Target, the programmed cell death toxin MazF like, from unclassified Lentimonas: MSAFVDTNVLIYAADRAAPTPRKTQIARELLLQPKLHISVQVLNEFTVNARHPKKLNLSLKDEVRWIETWLQLTVHSLTIDCFLKARHLQGNYMLSHWDSMILAAAEIAGCQTLYSEDLNTGQQYGGVKVVNPFAKC

Starting design, a 72-residue minibinder: SEEELRFVHEMAARAAPNRSPSAVLAEVVSRFEDLHRRSRDPEIRAAAKFLAGLLSFVLEDAREQEARERNQ

Folding the sequences together gives this model.
Amino acid sequence: MSAFVDTNVLIYAADRAAPTPRKTQIARELLLQPKLHISVQVLNEFTVNARHPKKLNLSLKDEVRWIETWLQLTVHSLTIDCFLKARHLQGNYMLSHWDSMILAAAEIAGCQTLYSEDLNTGQQYGGVKVVNPFAKC
Amino acid sequence: SEEELRFVHEMAARAAPNRSPSAVLAEVVSRFEDLHRRSRDPEIRAAAKFLAGLLSFVLEDAREQEARERNQ
């Protein structure tokens, strides 16, 4: 079964600020699953956070290593079809534009699950169910 | 894959009951790097490179934790 992974999971996996953070461990264990999908939007959002001093504060070397790692997942381009589906989702579910884009990408990728902290966990959006892997933190 | 995860657990349990976590993990990372280099299957190559990349950061964290414990 294929799952789509939202940016927060990648950010927690890369967060070195706490040696034993529960969210970092949960994210890294989740990322051991097969058949994980992301989109270019997820890569862009990770990259904005990667070098930011108050976010991940990664060195250039470590930013490159993480991006090379993420590129080994199934990475989806952002297409006109994705944009049009996001417009439809936004109208039906009262979502922000960028949340609608993530869900659209997940649905187009054929994923039944989106792992995300920020959307309503357990909510079904079209063919995609949101699961918050950090809900018990 | 499930076979890869089971392999990691079996190797840790049998090879090094008294070895540090970083030593076991370094061997696991090396095994995935070898798999990436040798496999002709693009999906296996990508999976191996992903796991080597992800676990290399886990390894760095393990080494740093062990160094802190030695310096206490």

The site centres on a largely nonpolar patch formed by target L31, L32, W66, T69, W70 and L73. Target R16, R28 and R65 make a positively charged rim on one side, and Q72 lies on the other. The binder's third helix lays F50, L54 and F57 across the patch and meets the rim with E60, D61 and E64. All structures and binding outcomes here are computed, and none has been checked by experiment. Each trial alters the best binder so far, called the parent sequence.

The first trial makes the changes L54D, F57D and E64D. In the parent sequence, L54 rests on target L31 and W66, F57 lies against target D62, R65 and W66, and E64 pairs with target R16. Predicted binding is judged far worse, and the variant cannot be placed reliably. Putting carboxylates against the nonpolar patch probably costs them their water with little in return.

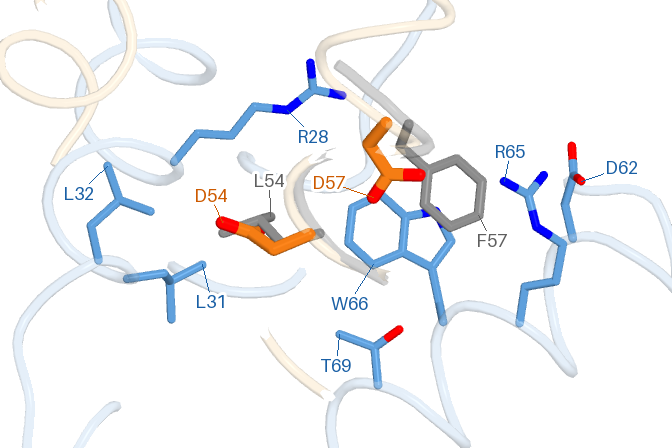
L54D and F57D are laid onto the parent's pose near target L31 and W66, with old side chains gray, new ones orange and target residues blue. Throughout, dashed lines are the polar contacts of just the one model drawn; only those that persist from model to model count as bonds in the text.

Trial 2 combines A46G, G53D and D61Y. A46 and G53 only graze target Q72 and T69, respectively, while D61 forms salt bridges with target R16 and R28. Following these changes, the binder is predicted to bind far more weakly. No dependable pose emerges. Lost charge pairing, an acid near the patch and a helix-loosening glycine could each contribute.

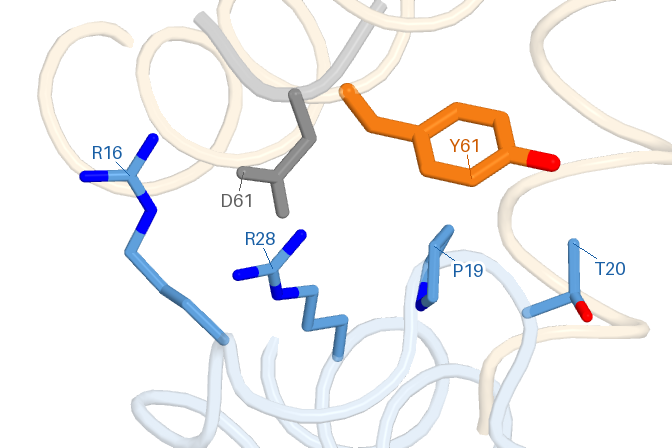
D61Y is laid onto the parent's pose beside target R16 and R28.

Trial 3 brings R19L, F57L and A62V. F57 contacts target D62, R65 and W66, whereas binder R19, in a loop, and A62, on the third helix, have no lasting partner. Under these changes, predicted affinity goes up, and the variant becomes the parent sequence. L57 keeps target R65 and W66 but leaves D62. On the first helix, H9 gains hydrogen bonds to the target backbone at L32 and Q33. The smaller leucine may let the binder settle better, though no change is tested alone.

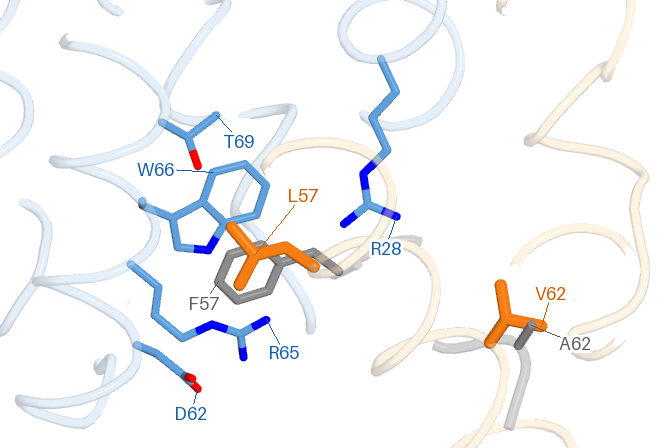
F57L and A62V are shown with target R28, D62, R65 and W66.

Trial 4 introduces L5F, P17S and F50L. Binder L5 now touches target P34 and K35, loop residue P17 touches target L32, and F50 nestles among target L31, T69, W70, Q72 and L73. Against the parent sequence, computed binding is far worse. L50 loses target L31 and W70, F5 has no steady partner, and the S17 backbone hydrogen-bonds to target Q25. Leucine probably fills the central space less fully than the ring, although the loosened first helix may also matter.

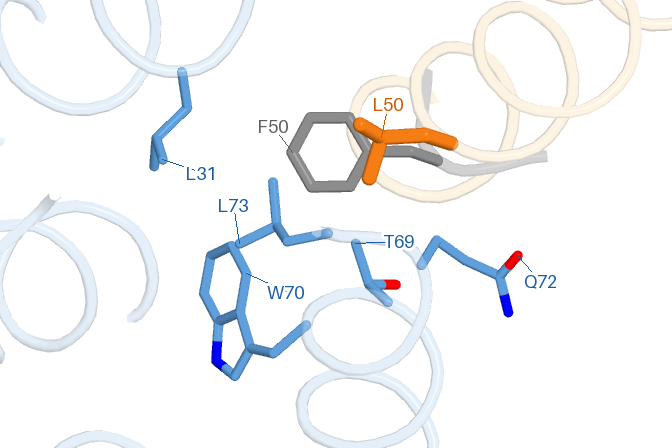
F50L is shown among target L31, T69, W70, Q72 and L73.

In trial 5 the changes are A46P, S56G and L57F. A46 brushes target Q72, S56 hydrogen-bonds to target R65, and L57 rests on target R65 and W66. The modelled binder binds more weakly. P46 packs against target Q72 and F57 regains target D62, but G56 lacks the hydrogen bond and H9 lets go of target Q33. Proline and glycine both tend to destabilize helices, which may outweigh the added packing.

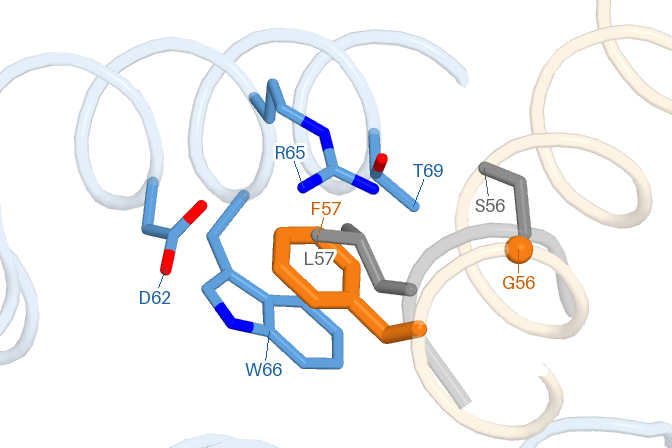
L57F and S56G appear beside target D62, R65 and W66.

Trial 6 replaces three acids through E2Q, E60F and E64T. E2 forms a salt bridge with target K35 and E64 with target R16, while E60 bridges target R16 and R65 despite lying near target D62. Predicted affinity goes down. Q2 hydrogen-bonds to target K35, F60 leans on target R16, and T64 loses steady contact. These neutral contacts seem a poor exchange for charge pairs.

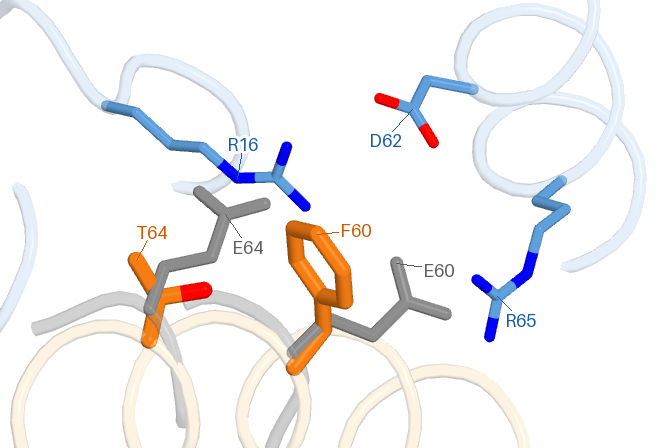
E60F and E64T are shown with target R16, D62 and R65.

Trial 7 applies A46R, G53L and V58I along the third helix. A46 and G53 scarcely reach target Q72 and T69, and V58 lies against target R28. Predicted binding is judged better, and all three changes pass into the parent sequence. R46 hydrogen-bonds to the target backbone at L71, Q72 and L73, L53 covers target E68 and T69, and I58 stays on target R28. The gain plausibly comes from longer side chains spanning gaps, with arginine suited to the free carbonyls at a target helix's end.

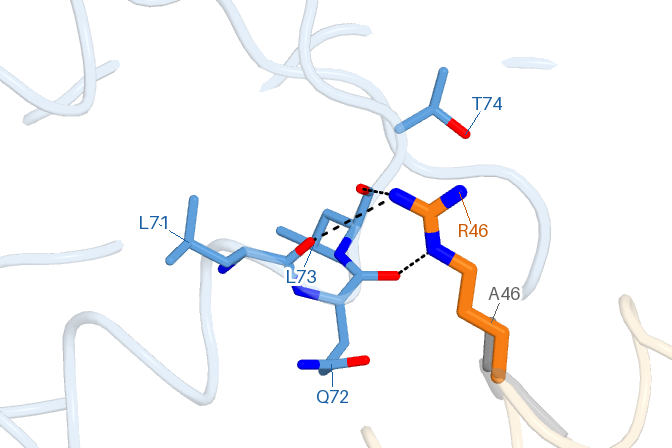
A46R is shown beside target L71, Q72 and L73.

Trial 8 makes N18H, F50L and E60L. Loop residue N18 hydrogen-bonds to the backbone of target Q25, F50 fills the patch, and E60 pairs with target R16 and R65. This binder is expected to bind far more weakly. The pose shifts: H18 disengages, L60 only skims target R16, and L50 touches target L31, L32 and T69 but no longer W70, Q72 or L73. Binder E43 reaches target P34 and K35, apparently too little to offset the lost ring and salt bridges.

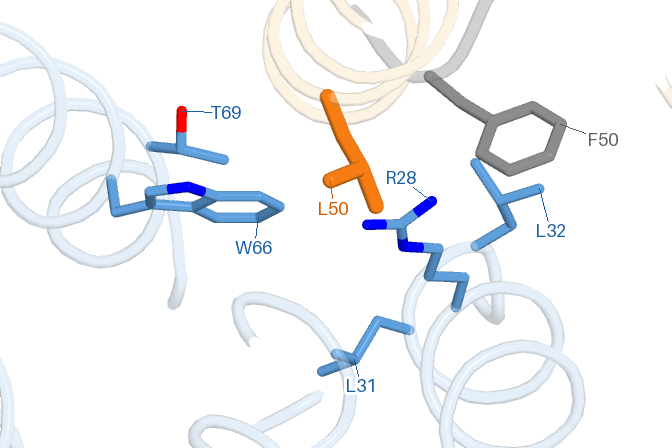
F50L is shown near target L31, L32 and T69, with the old binder laid onto the new pose.

Trial 9 tests A12M, R46V and L54F. Binder A12 grazes target L32, R46 holds the target backbone from L71 to L73, and L54 sits on target L31 and W66. Computed affinity goes down. F54 spreads further, adding target R28, L32, T69 and W70, but V46 makes no hydrogen bonds, M12 has no steady contact, and E2 and L5 leave target K35. Broader central packing does not appear to repay the losses at the edge.

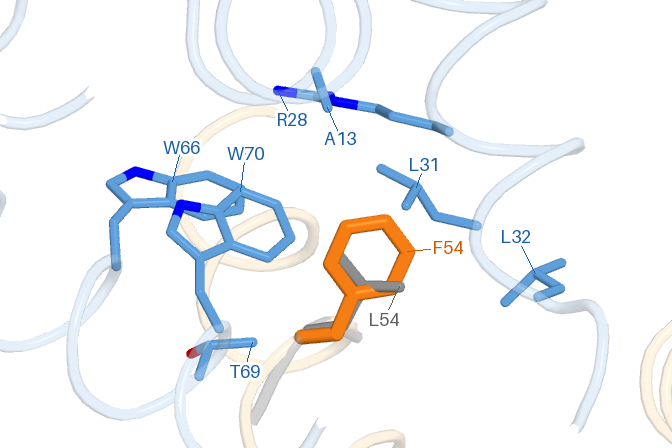
L54F is shown among target R28, L31, L32, W66 and W70.

Trial 10 consists of A12V, L53D and L54D. A12 lightly touches target L32, L53 covers target E68 and T69, and L54 meets target L31 and W66. Modelled binding is judged far worse, with no trustworthy placement of the binder. In the parent's pose, D53 would probably repel target E68 and D54 would bury a charge, echoing the aspartates of the first two trials.

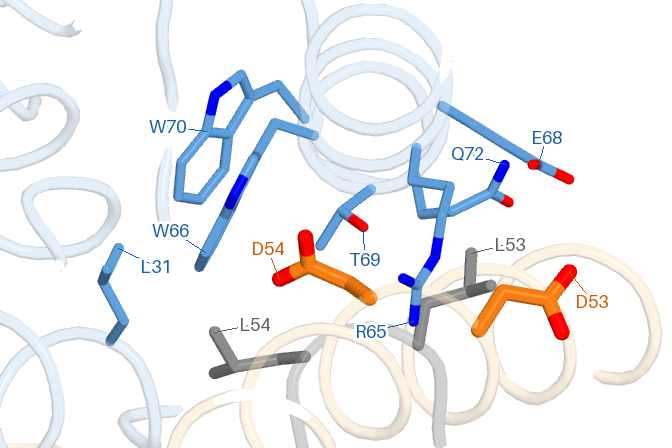
L54D and L53D are laid onto the parent's pose near target L31, W66, E68 and T69.

Trial 11 introduces E2G, R46L and L57I. E2 pairs with target K35, R46 bonds to the backbone around target Q72, and L57 contacts target R65 and W66. Following these changes, the binder is predicted to bind far more weakly. The pose shifts, L46 only packs against target Q72, and the first helix loses contacts at positions 2, 5 and 9. Since I57 keeps the same partners, the missing polar contacts are the likelier cause.

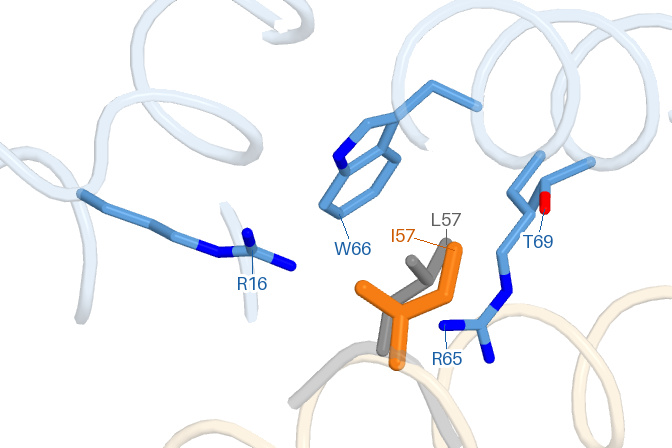
L57I appears with target R16, R65, W66 and T69.

In trial 12 the changes are R46Q, I58V and E60Q. R46 engages target L71 through L73, I58 rests on target R28, and E60 bridges target R16 and R65. Expected affinity falls. Q46 bonds to the target backbone only at Q72, V58 stays on target R28, and Q60 hydrogen-bonds to target R65. Glutamine seems a partial substitute at both positions, keeping polarity but giving up charge.

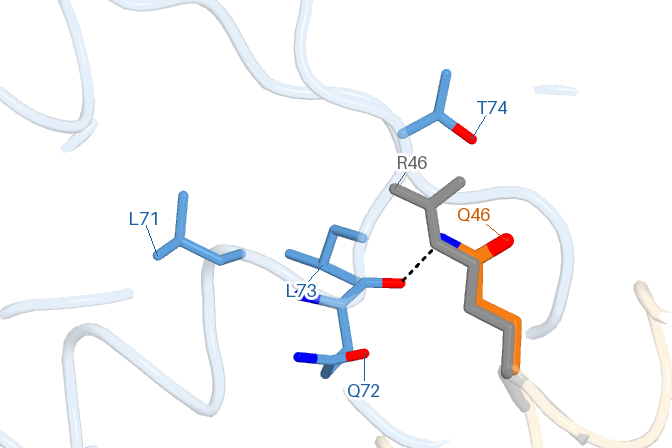
R46Q is shown beside target L71, Q72 and L73.

Trial 13 combines L51D, D61E and E64D. L51 and E64 make only glancing contact with target L32 and R16, respectively, while D61 pairs with target R16 and R28. Predicted binding is judged far worse, and no reliable pose is found. Two changes conserve charge, so the cause may be the new acid near target L32, a strict length requirement at binder position 61, or both.

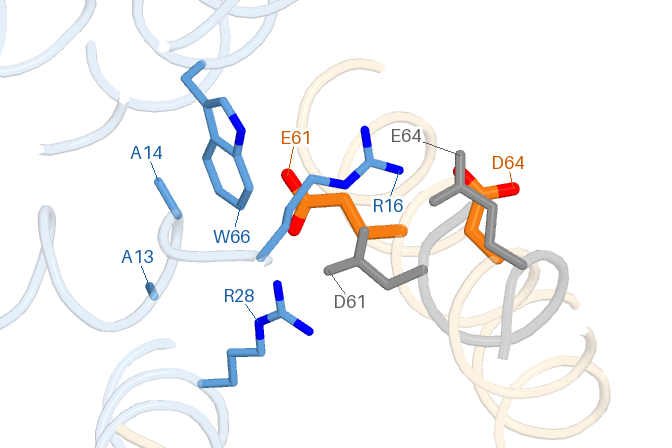
D61E and E64D are laid onto the parent's pose near target R16 and R28.

Trial 14 makes H9W, E60Q and E64Y. H9 hydrogen-bonds to the target backbone at L32 and Q33, E60 pairs with target R16 and R65, and E64 brushes target R16. The modelled binder binds far more weakly, in a different pose. W9 has no lasting contact, Q60 lies among target R16, R65, W66 and T69, and Y64 leans on target R16. Losing both the histidine's bonds and the salt bridges may remove what sets the binder's orientation.

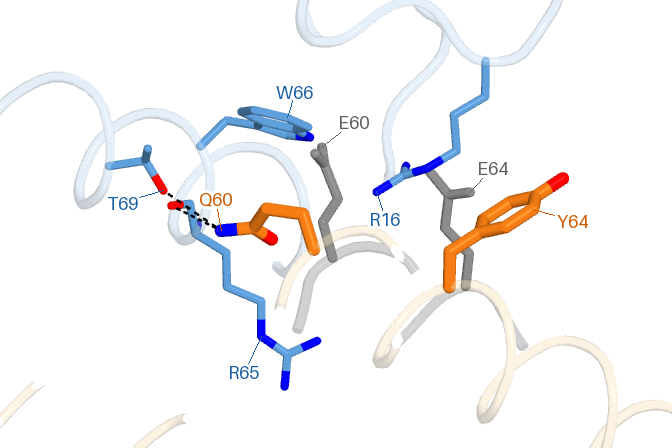
E60Q and E64Y are shown with target R16, R65 and W66, the old binder laid onto the new pose.

Trial 15 applies H9N, L57F and I58V. H9 holds the target from L32 to P34, L57 touches target R65 and W66, and I58 touches target R28. Predicted affinity goes down. F57 and V58 keep those partners, but N9 disengages and E2 and L5 leave target K35. New salt bridges, from E4 to target R28 and K49 to target E68, seem not to make up for these first-helix losses.

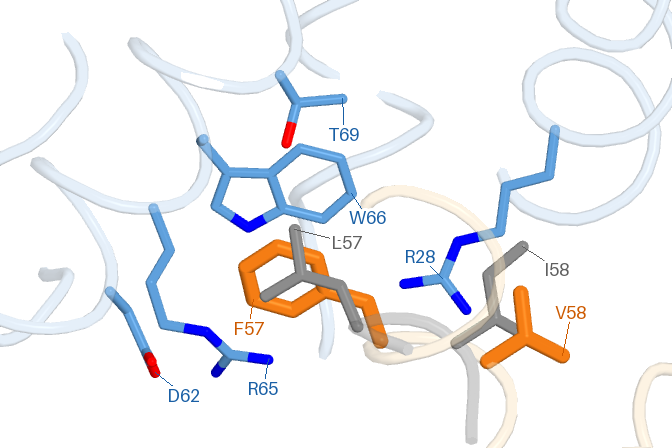
L57F and I58V appear beside target R28, R65 and W66.

Trial 16 tests R46A, L51A and E64W. R46 bonds to the target backbone from L71 to L73, while L51 and E64 just reach target L32 and R16. Against the parent sequence, computed binding is far worse. A46 merely grazes target Q72, A51 has no steady contact, and W64 rests on target A18. The arginine's hydrogen bonds are the clearest loss, though the contacts may not explain so large a drop.

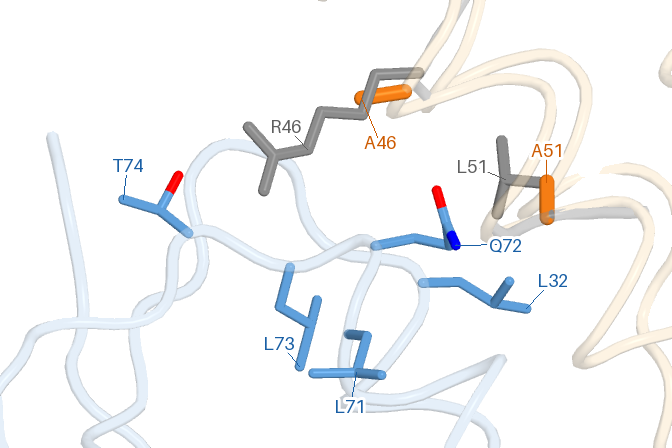
R46A and L51A are shown with target L32, L71, Q72 and L73.

Trial 17 brings L51V, E60D and E64L. L51 and E64 skim target L32 and R16, and E60 spans target R16 and R65. This binder is predicted to bind more weakly. D60 pairs only with target R65, V51 loses contact, and L64 still skims target R16. Aspartate is probably too short to serve both arginines.

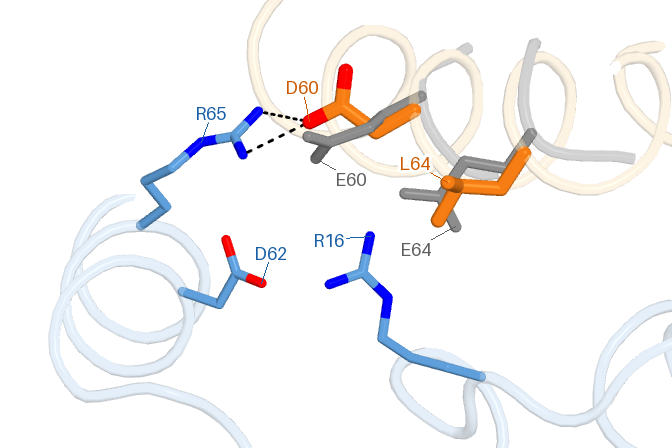
E60D and E64L are shown beside target R16, D62 and R65.

The best design by prediction comes from trial 7 and carries R19L, A46R, G53L, F57L, V58I and A62V: SEEELRFVHEMAARAAPNLSPSAVLAEVVSRFEDLHRRSRDPEIRRAAKFLALLLSLILEDVREQEARERNQ

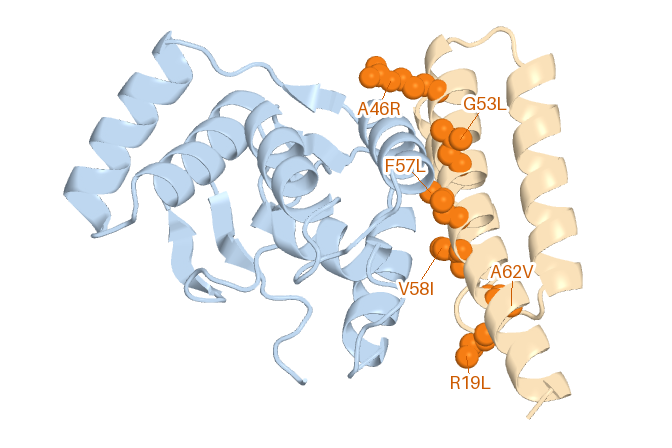
The whole final complex shows the target in pale blue, the binder in pale orange and the side chains that differ from the start as orange spheres.

The predictions favor a helix that presents a nonpolar face to the patch around target L31, W66 and W70, with phenylalanine at binder position 50, leucines at 53, 54 and 57, and a branched aliphatic residue at 58. At one end, they favor E60 and D61 against the target's arginines, where length seems to matter as well as charge. At the other, they favor a long hydrogen-bond donor, R46, against the target backbone. The first helix adds support through H9 on the backbone of target L32 and Q33, and through E2 and L5 at target K35.

Because the changes come in groups, each of these preferences is an inference. Taken together, the predictions argue against acids at binder positions 51, 53, 54 and 57, helix breakers in the third helix, smaller residues at 46 and 50, and trading the polar contacts at the edge for nonpolar bulk.